# Reshaping a minibinder against flavodoxin

The target is flavodoxin from Burkholderiaceae.

Target sequence: MYAGKVLVVFYSRTGMTRRAASALAEMLHADVEEIVVTRDRAGPFGYLRSLVEAINLKPAEIVAAKRDPAAYDLVVIGSPVWAGCVSSPVRAYLVANQRRLPRVAFFCSFAQRGADSALTQMRMLARKSPLAECHVTPRETLHGDASPILAAFAERATRRLAEAVATTAAR

Starting minibinder sequence: SFDWDRVRRLLDSGDPRSILRALTLLADEFLETEDPEEMEELYRRAEDAAERVFETDDEEARERAREIRDALREAYRELQ

The predicted pose of the binder on its target:
């Protein structure tokens, strides 16, 4: 198992992304940063706000992160998918920290379509090619079917991180 | 203040994605207004904008409009 310093950063409105992030953090022995929004996202108004912000490609107002991503070897970033878009809180995090990100990996939680489009947005916002990507559904997460998907993602990310570190050290 | 002229130009464009943008601008202002009469007008105009998107042949734009319209209706119902 790779012993590098890993951070899992995520936003979750309903808890599905949080469950996936928590499982990943355990697998990776990672520190955790949950992105905190300043405006209420609960209920029908919160959902409408979240949806409209995502479609308009608008970053949410978020509380400053407590953990510095530059202090880690790998930052794993997770987002719900809204209307084929990365969530507005994760957009805000990526914009605010893009110059401080080390190597990255992405995951998202989606109910329908749009995981690939959201992951593309995350790549553009991070300005980096991720070491690994995956997506899971809320159903898979609730029923335990996400565990093999997340485990395979974690294995790919740590293997590729070790390869990247070895290549950089040989120079 | 809210830029109704921009919304009108987007609605009049005939472009499904521009009409969808008008819908999102109306929904955004609906979320921020504190005036019940303005909220009612924004709701009605957003419903009309969504209907215009539904009349286009852009499947993706129609799907987004349906999502916004359904969420807007749920939010509006909570206030009644």
């Amino acid at each position: 198992m790779y012993a590098g310093k890993v951070l899992v950063v995520f936003y979750s409105r309903t808890g599905m992304t949080r469950r996936a992030a928590s499982a990943l953090a355990e697998m990776l022995h990672a520190d955790v940063e949950e992105i905190v929004v300043t405006r209420d996202r609960a209920g029908p108004f919160g959902y409408l706000r979240s949806l409209v912000e995502a479609i308009n490609l608008k970053p949410a107002e978020i509380v400053a992160a407590k953990r510095d991503p530059a202090a880690y070897d790998l930052v794993v970033i997770g987002s719900p998918v809204w209307a084929g878009c990365v969530s507005s809180p994760v957009r805000a995090y990526l914009v605010a920290n893009q110059r401080r990100l080390p190597r990255v990996a992405f995951f998202c939680s989606f109910a329908q379509r749009g995981a690939d489009s959201a992951l593309t947005q995350m790549r553009m916002l991070a300005r980096k090619s991720p070491l690994a990507e995956c997506h899971v559904t809320p159903r898979e997460t609730l029923h335990g079917d996400a565990s093999p998907i997340l485990a395979a993602f974690a294995e790919r990310a740590t293997r590729r991180l070790a390869e990247a570190v070895a290549t950089t050290a040989a120079r | 203040s809210f830029d109704w002229d921009r919304v009108r130009r987007l609605l009049d464009s005939g472009d499904p994605r521009s009409i969808l943008r008008a819908l999102t601008l109306l929904a955004d202002e609906f979320l921020e207004t504190e005036d019940p009469e303005e909220m009612e007008e924004l709701y009605r105009r957003a419903e009309d904008a969504a209907e215009r998107v539904f009349e286009t042949d852009d499947e993706e734009a129609r799907e987004r409009a349906r999502e916004i319209r359904d969420a807007l209706r749920e939010a509006y119902r909570e206030l009644q």

Every structure here is a computed model, and every verdict on binding is a prediction drawn from the modeled interface, not a measurement.

## 1. A to N at position 27

In the starting design, A27 on binder helix 2 only grazes target V52. With asparagine there, predicted affinity falls sharply, and the swap is dropped. The model finds no reliable placement for the variant. A larger, polar side chain probably lacks room against this nonpolar surface.

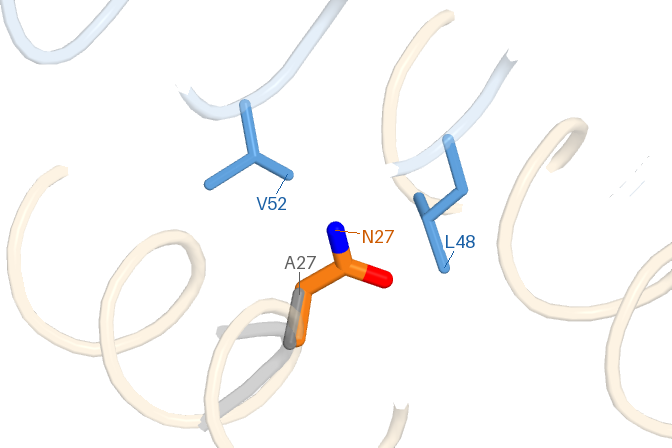
A to N at position 27, overlaid on the earlier pose near target L48 and V52, with the old side chain gray, the new one orange and target residues blue. Here and below, any dashes link polar atoms that lie close in one sampled model; some don't hold up in repeat predictions, and the text doesn't count them.

## 2. L to K at position 31

Binder L31, also on helix 2, rests against target F45, L48 and R49. The variant scores far below the starting design, so leucine stays.

Lysine touches target R49 and V52 but leaves F45 and L48, and binder T24 loses its hydrogen bond to target N56. The likely cost is trading a well-fitted hydrophobic contact for a positive charge beside a positive arginine.

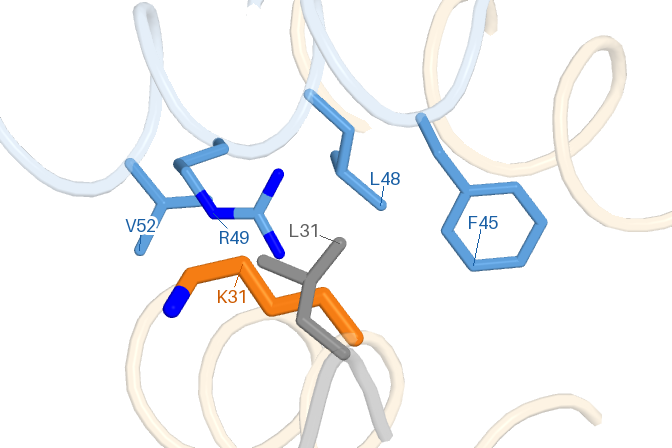
L to K at position 31, with target F45, L48, R49 and V52.

## 3. E to Y at position 32 and E to A at position 74

Binder E32 on helix 2 forms a salt bridge with target R39, while binder E74 on helix 4 lies against target P44. Predicted affinity is essentially unchanged, and neither swap is kept.

The tyrosine finds no lasting partner, alanine still reaches target P44, and binder T24 loses its hydrogen bond. The salt bridge seems dispensable, although the two swaps could be offsetting each other.

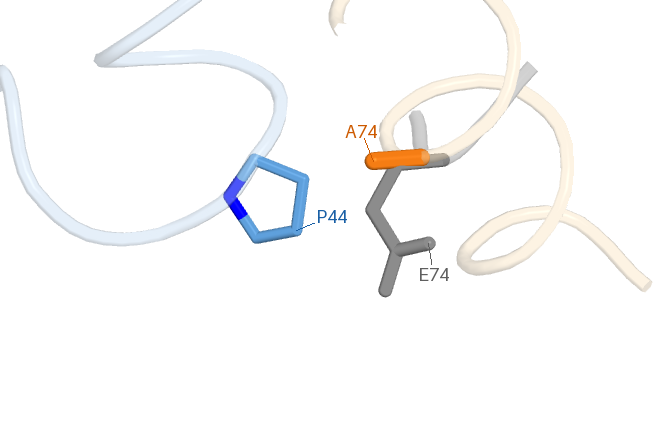
E to A at position 74, beside target P44.

## 4. E to L at position 32 and A to G at position 75

Binder E32 pairs with target R39, and A75 on binder helix 4 sits against target P44 and F45. This variant scores below the starting design and is set aside.

Leucine makes no stable contact and glycine only brushes alanine's partners, though binder E67 now meets target A83. Since the previous variant tolerates losing the salt bridge, suspicion falls on glycine, which removes a packing methyl group and tends to destabilize helices. Neither swap is tested alone, however.

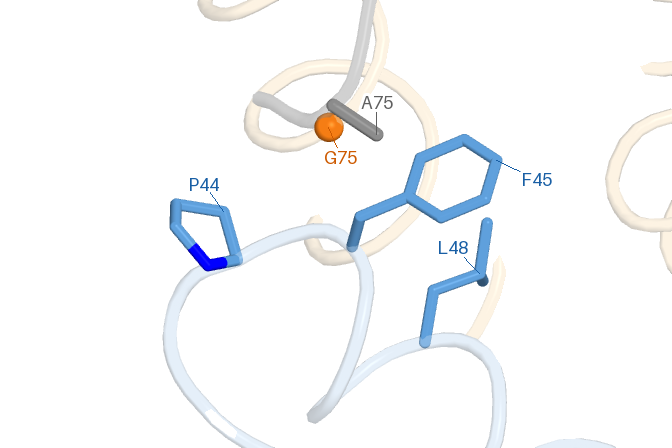
A to G at position 75, with target P44, F45 and L48.

## 5. A to R at position 27 and E to L at position 63

Binder A27 lightly touches target V52, and E63 on binder helix 4 makes a salt bridge with target R113. Predicted affinity falls steeply, leaving the starting design in place.

No dependable pose emerges from which to read new contacts. Arginine may be too large for position 27, and leucine cannot form a salt bridge, so either swap could contribute.

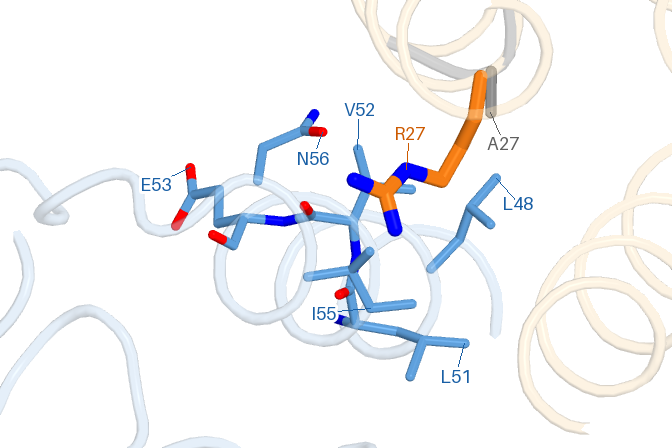
A to R at position 27, overlaid on the earlier pose among target L48, L51, V52, E53, I55 and N56.

## 6. D to L at position 28 and L to K at position 31

On binder helix 2, D28 contacts target V52, and L31 covers target F45, L48 and R49. The pair scores far below the starting design and is discarded.

The model cannot settle on how this variant docks. Lysine at position 31 causes a large drop by itself in variant 2, so it may suffice here. The added leucine does not rescue it, but its own effect remains unknown.

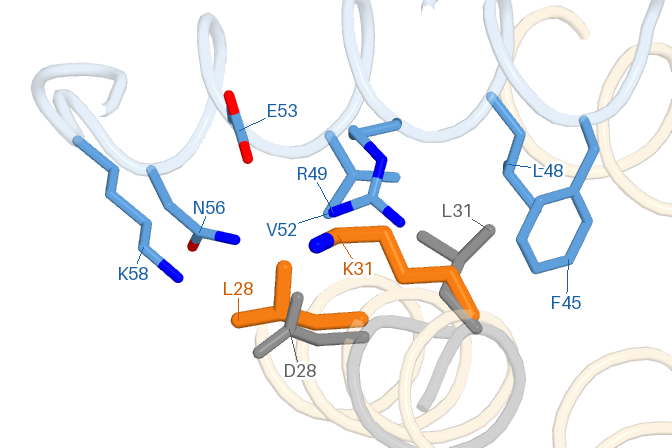
L to K at position 31 and D to L at position 28, near target F45, L48, R49, V52 and N56.

## 7. E to D at position 63 and E to H at position 67

Both positions lie on binder helix 4, where E63 pairs with target R113 and E67 skims target L51 and A83. Predicted affinity rises, and this variant becomes the best design so far.

Aspartate preserves the salt bridge, and histidine settles against target L51 and A83. Binder E59 also pairs with target R113, while binder T24 and I68 gain packing against target N56 and L51, respectively. Binder R64 loses its packing with target A83. Better coverage of a nonpolar patch and the extra charge pair may both help, but the credit cannot be divided between the swaps.

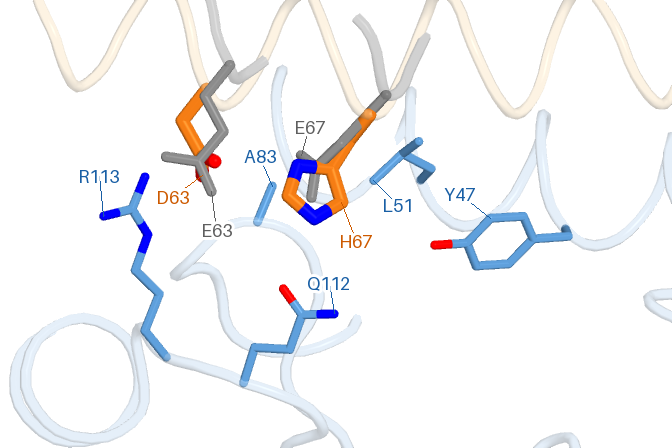
E to H at position 67 and E to D at position 63, with target Y47, L51, A83, Q112 and R113.

## 8. V to A at position 53 and L to A at position 79

V53 on binder helix 3 has no persistent target contact, while L79 on binder helix 4 leans on target F45. The variant scores above the best design so far, and both alanines are carried forward.

Binder A53 remains out of contact, and A79 still touches target F45. Binder M39 now reaches that ring too, while binder L72 eases away from target L48. Smaller side chains may let the helices settle differently around the ring, though the contacts do not reveal which swap matters.

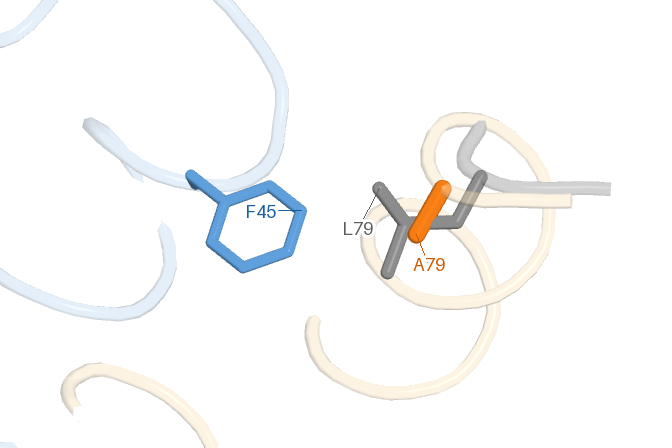
L to A at position 79, beside target F45.

## 9. I to D at position 68

I68 on binder helix 4 nestles against target L51 and I55. Aspartate brings a large fall in predicted affinity, so isoleucine is retained.

The variant has no trustworthy modeled pose. Burying a carboxylate against hydrocarbon side chains strips away its water without supplying a polar partner, which plausibly explains the loss.

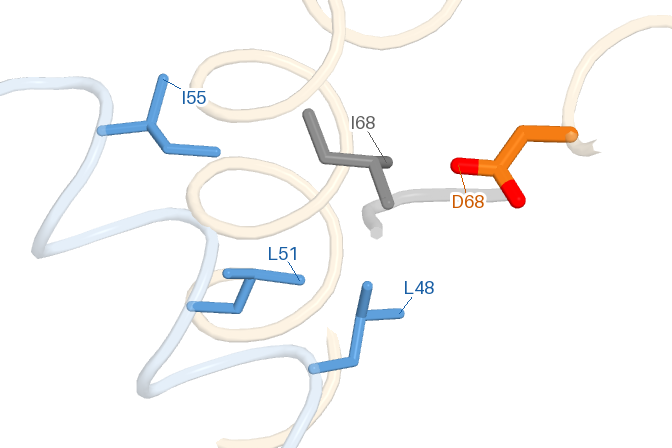
I to D at position 68, overlaid on the earlier pose near target L48, L51 and I55.

## 10. A to E at position 27 and E to M at position 74

Binder A27 is just within reach of target V52, and binder E74 contacts target P44. The result scores far below the best design so far, and neither swap survives.

The binder's placement is too uncertain to assign contacts. Position 27 is the likelier cause, since the earlier variants that enlarge it also fare badly, but methionine's part is not isolated.

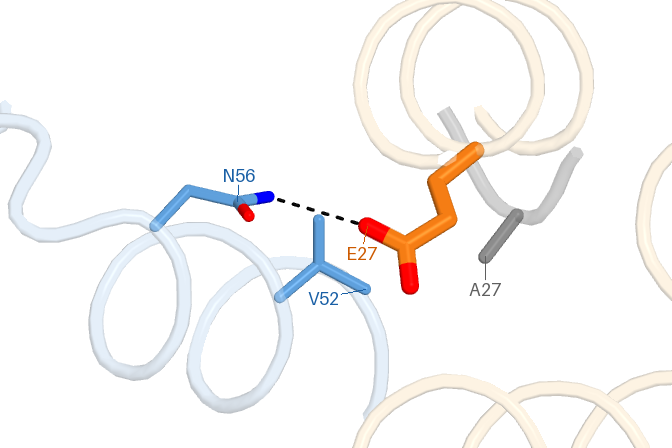
A to E at position 27, with target V52 and N56.

## 11. H to L at position 67

In the best design so far, H67 on binder helix 4 retains steady contact only with target L51. Predicted affinity rises with leucine, and the swap is adopted.

Leucine lies against both target L51 and A83. Because this swap comes alone, the gain can be assigned to it. A fully nonpolar side chain probably matches these two residues better than histidine or the original glutamate does.

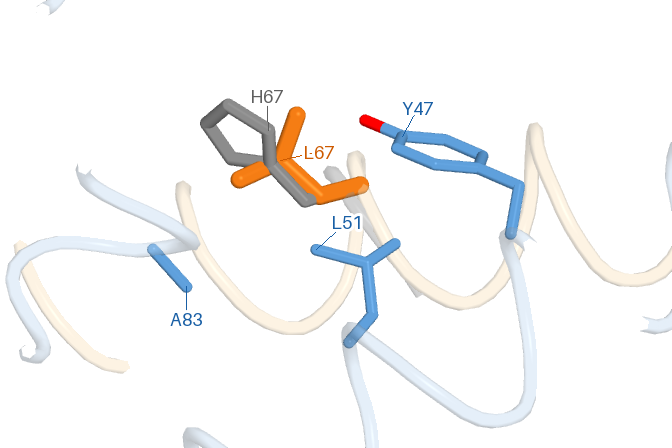
H to L at position 67, with target Y47, L51 and A83.

## 12. E to D at position 37 and L to I at position 72

E37 on binder helix 3 has no regular target partner, and L72 on binder helix 4 makes only glancing contact with target L48. The variant scores about level with the best design so far and is not taken up.

Aspartate stays out of contact, while isoleucine engages target L48 more fully. Added contact need not improve a design, perhaps because other binder residues already cover this spot.

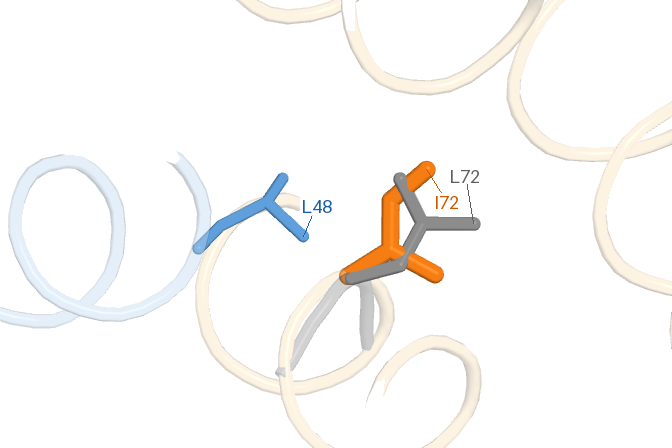
L to I at position 72, beside target L48.

## 13. A to F at position 27

Binder A27 now faintly touches target L48 and V52. Predicted affinity falls a long way with phenylalanine, so alanine remains.

The ring presses against both residues, and binder D28 gains a hydrogen bond to target N56, but binder M39 loses target F45. With polar, charged and aromatic replacements all appearing in much poorer variants, size is the likely common problem. Alanine's light contact may reflect a tight space with no room to fill.

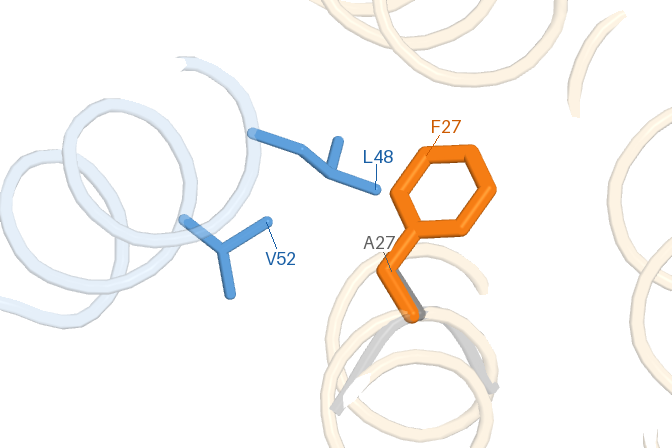
A to F at position 27, with target L48 and V52.

## 14. R to E at position 21 and L to F at position 31

On binder helix 2, R21 hydrogen-bonds to target N56, and L31 lies across target F45, L48 and R49. This combination scores far below the best design so far and is rejected.

Glutamate holds no steady contact. Phenylalanine keeps leucine's partners, adds target V52 and makes a backbone hydrogen bond with target R49, but the binder shifts. Binder D28 gains a hydrogen bond to target N56, and binder E32 pairs with target K58 while approaching the like-charged target E53. Binder F30 loses target L48, and both salt bridges to target R113 disappear. The shift seems to cost more than it gains, and either swap could drive it.

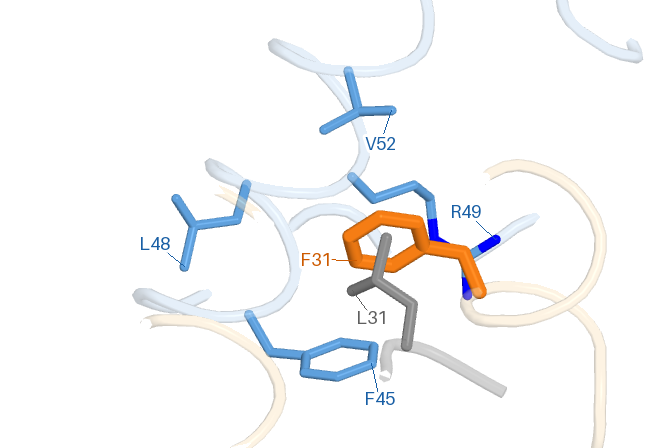
L to F at position 31, with target F45, L48, R49 and V52.

## 15. A to G at position 71

A71 on binder helix 4 tucks against target Y47 and L48. Predicted affinity holds roughly steady, and the design keeps alanine. Glycine scarcely reaches either residue, which suggests that this methyl group contributes little.

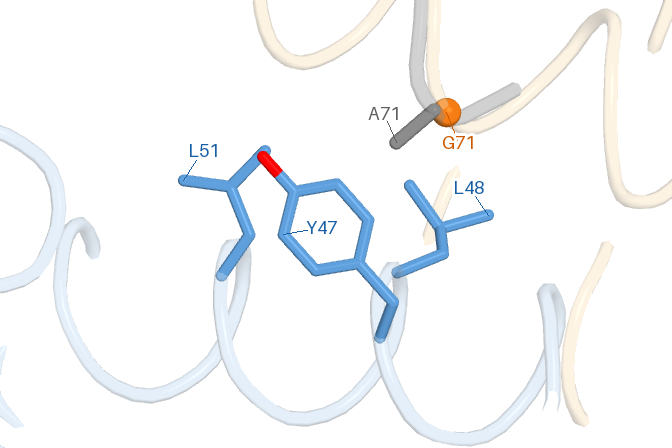
A to G at position 71, with target Y47, L48 and L51.

## The resulting design

The best design overall is variant 11, whose predicted affinity is far above the start and whose interface is modeled with confidence. It carries V to A at position 53, E to D at position 63, E to L at position 67 and L to A at position 79.

Final sequence: SFDWDRVRRLLDSGDPRSILRALTLLADEFLETEDPEEMEELYRRAEDAAERAFETDDEEARDRARLIRDALREAYREAQ

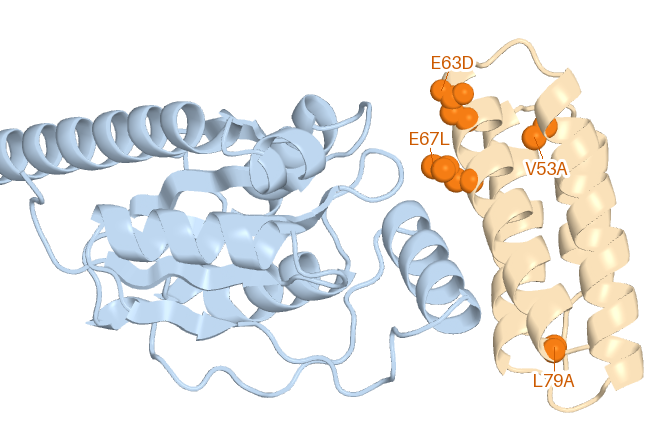
The whole final complex, with the target pale blue, the binder pale orange and side chains that differ from the start as orange spheres.

## What this target wants from a binder

The predictions favor a closely fitted nonpolar face against the target's helical stretch from P44 to I55. Binder F30 and L31 cover target F45 and L48, with binder M39, A75 and A79 also gathered around F45. Binder L67 meets target L51 and A83, and binder I68 meets target I55. Leucine at position 67 is the only gain isolated by a single swap; aspartate at 63 and the alanines at 53 and 79 are favored as parts of pairs.

Around this face, the favored design places acidic E59 and D63 by target R113, and hydrogen-bonding R21 and T24 by target N56. Binder positions 32, 37, 71, 72 and 74 appear more forgiving.

The predictions argue most clearly against enlarging binder A27, putting lysine at position 31 or putting aspartate at position 68. Less directly, they disfavor glycine at 75 and the combination of glutamate at 21 with phenylalanine at 31. They favor hydrophobic side chains where there is room, and a small one where the helices appear to meet closely.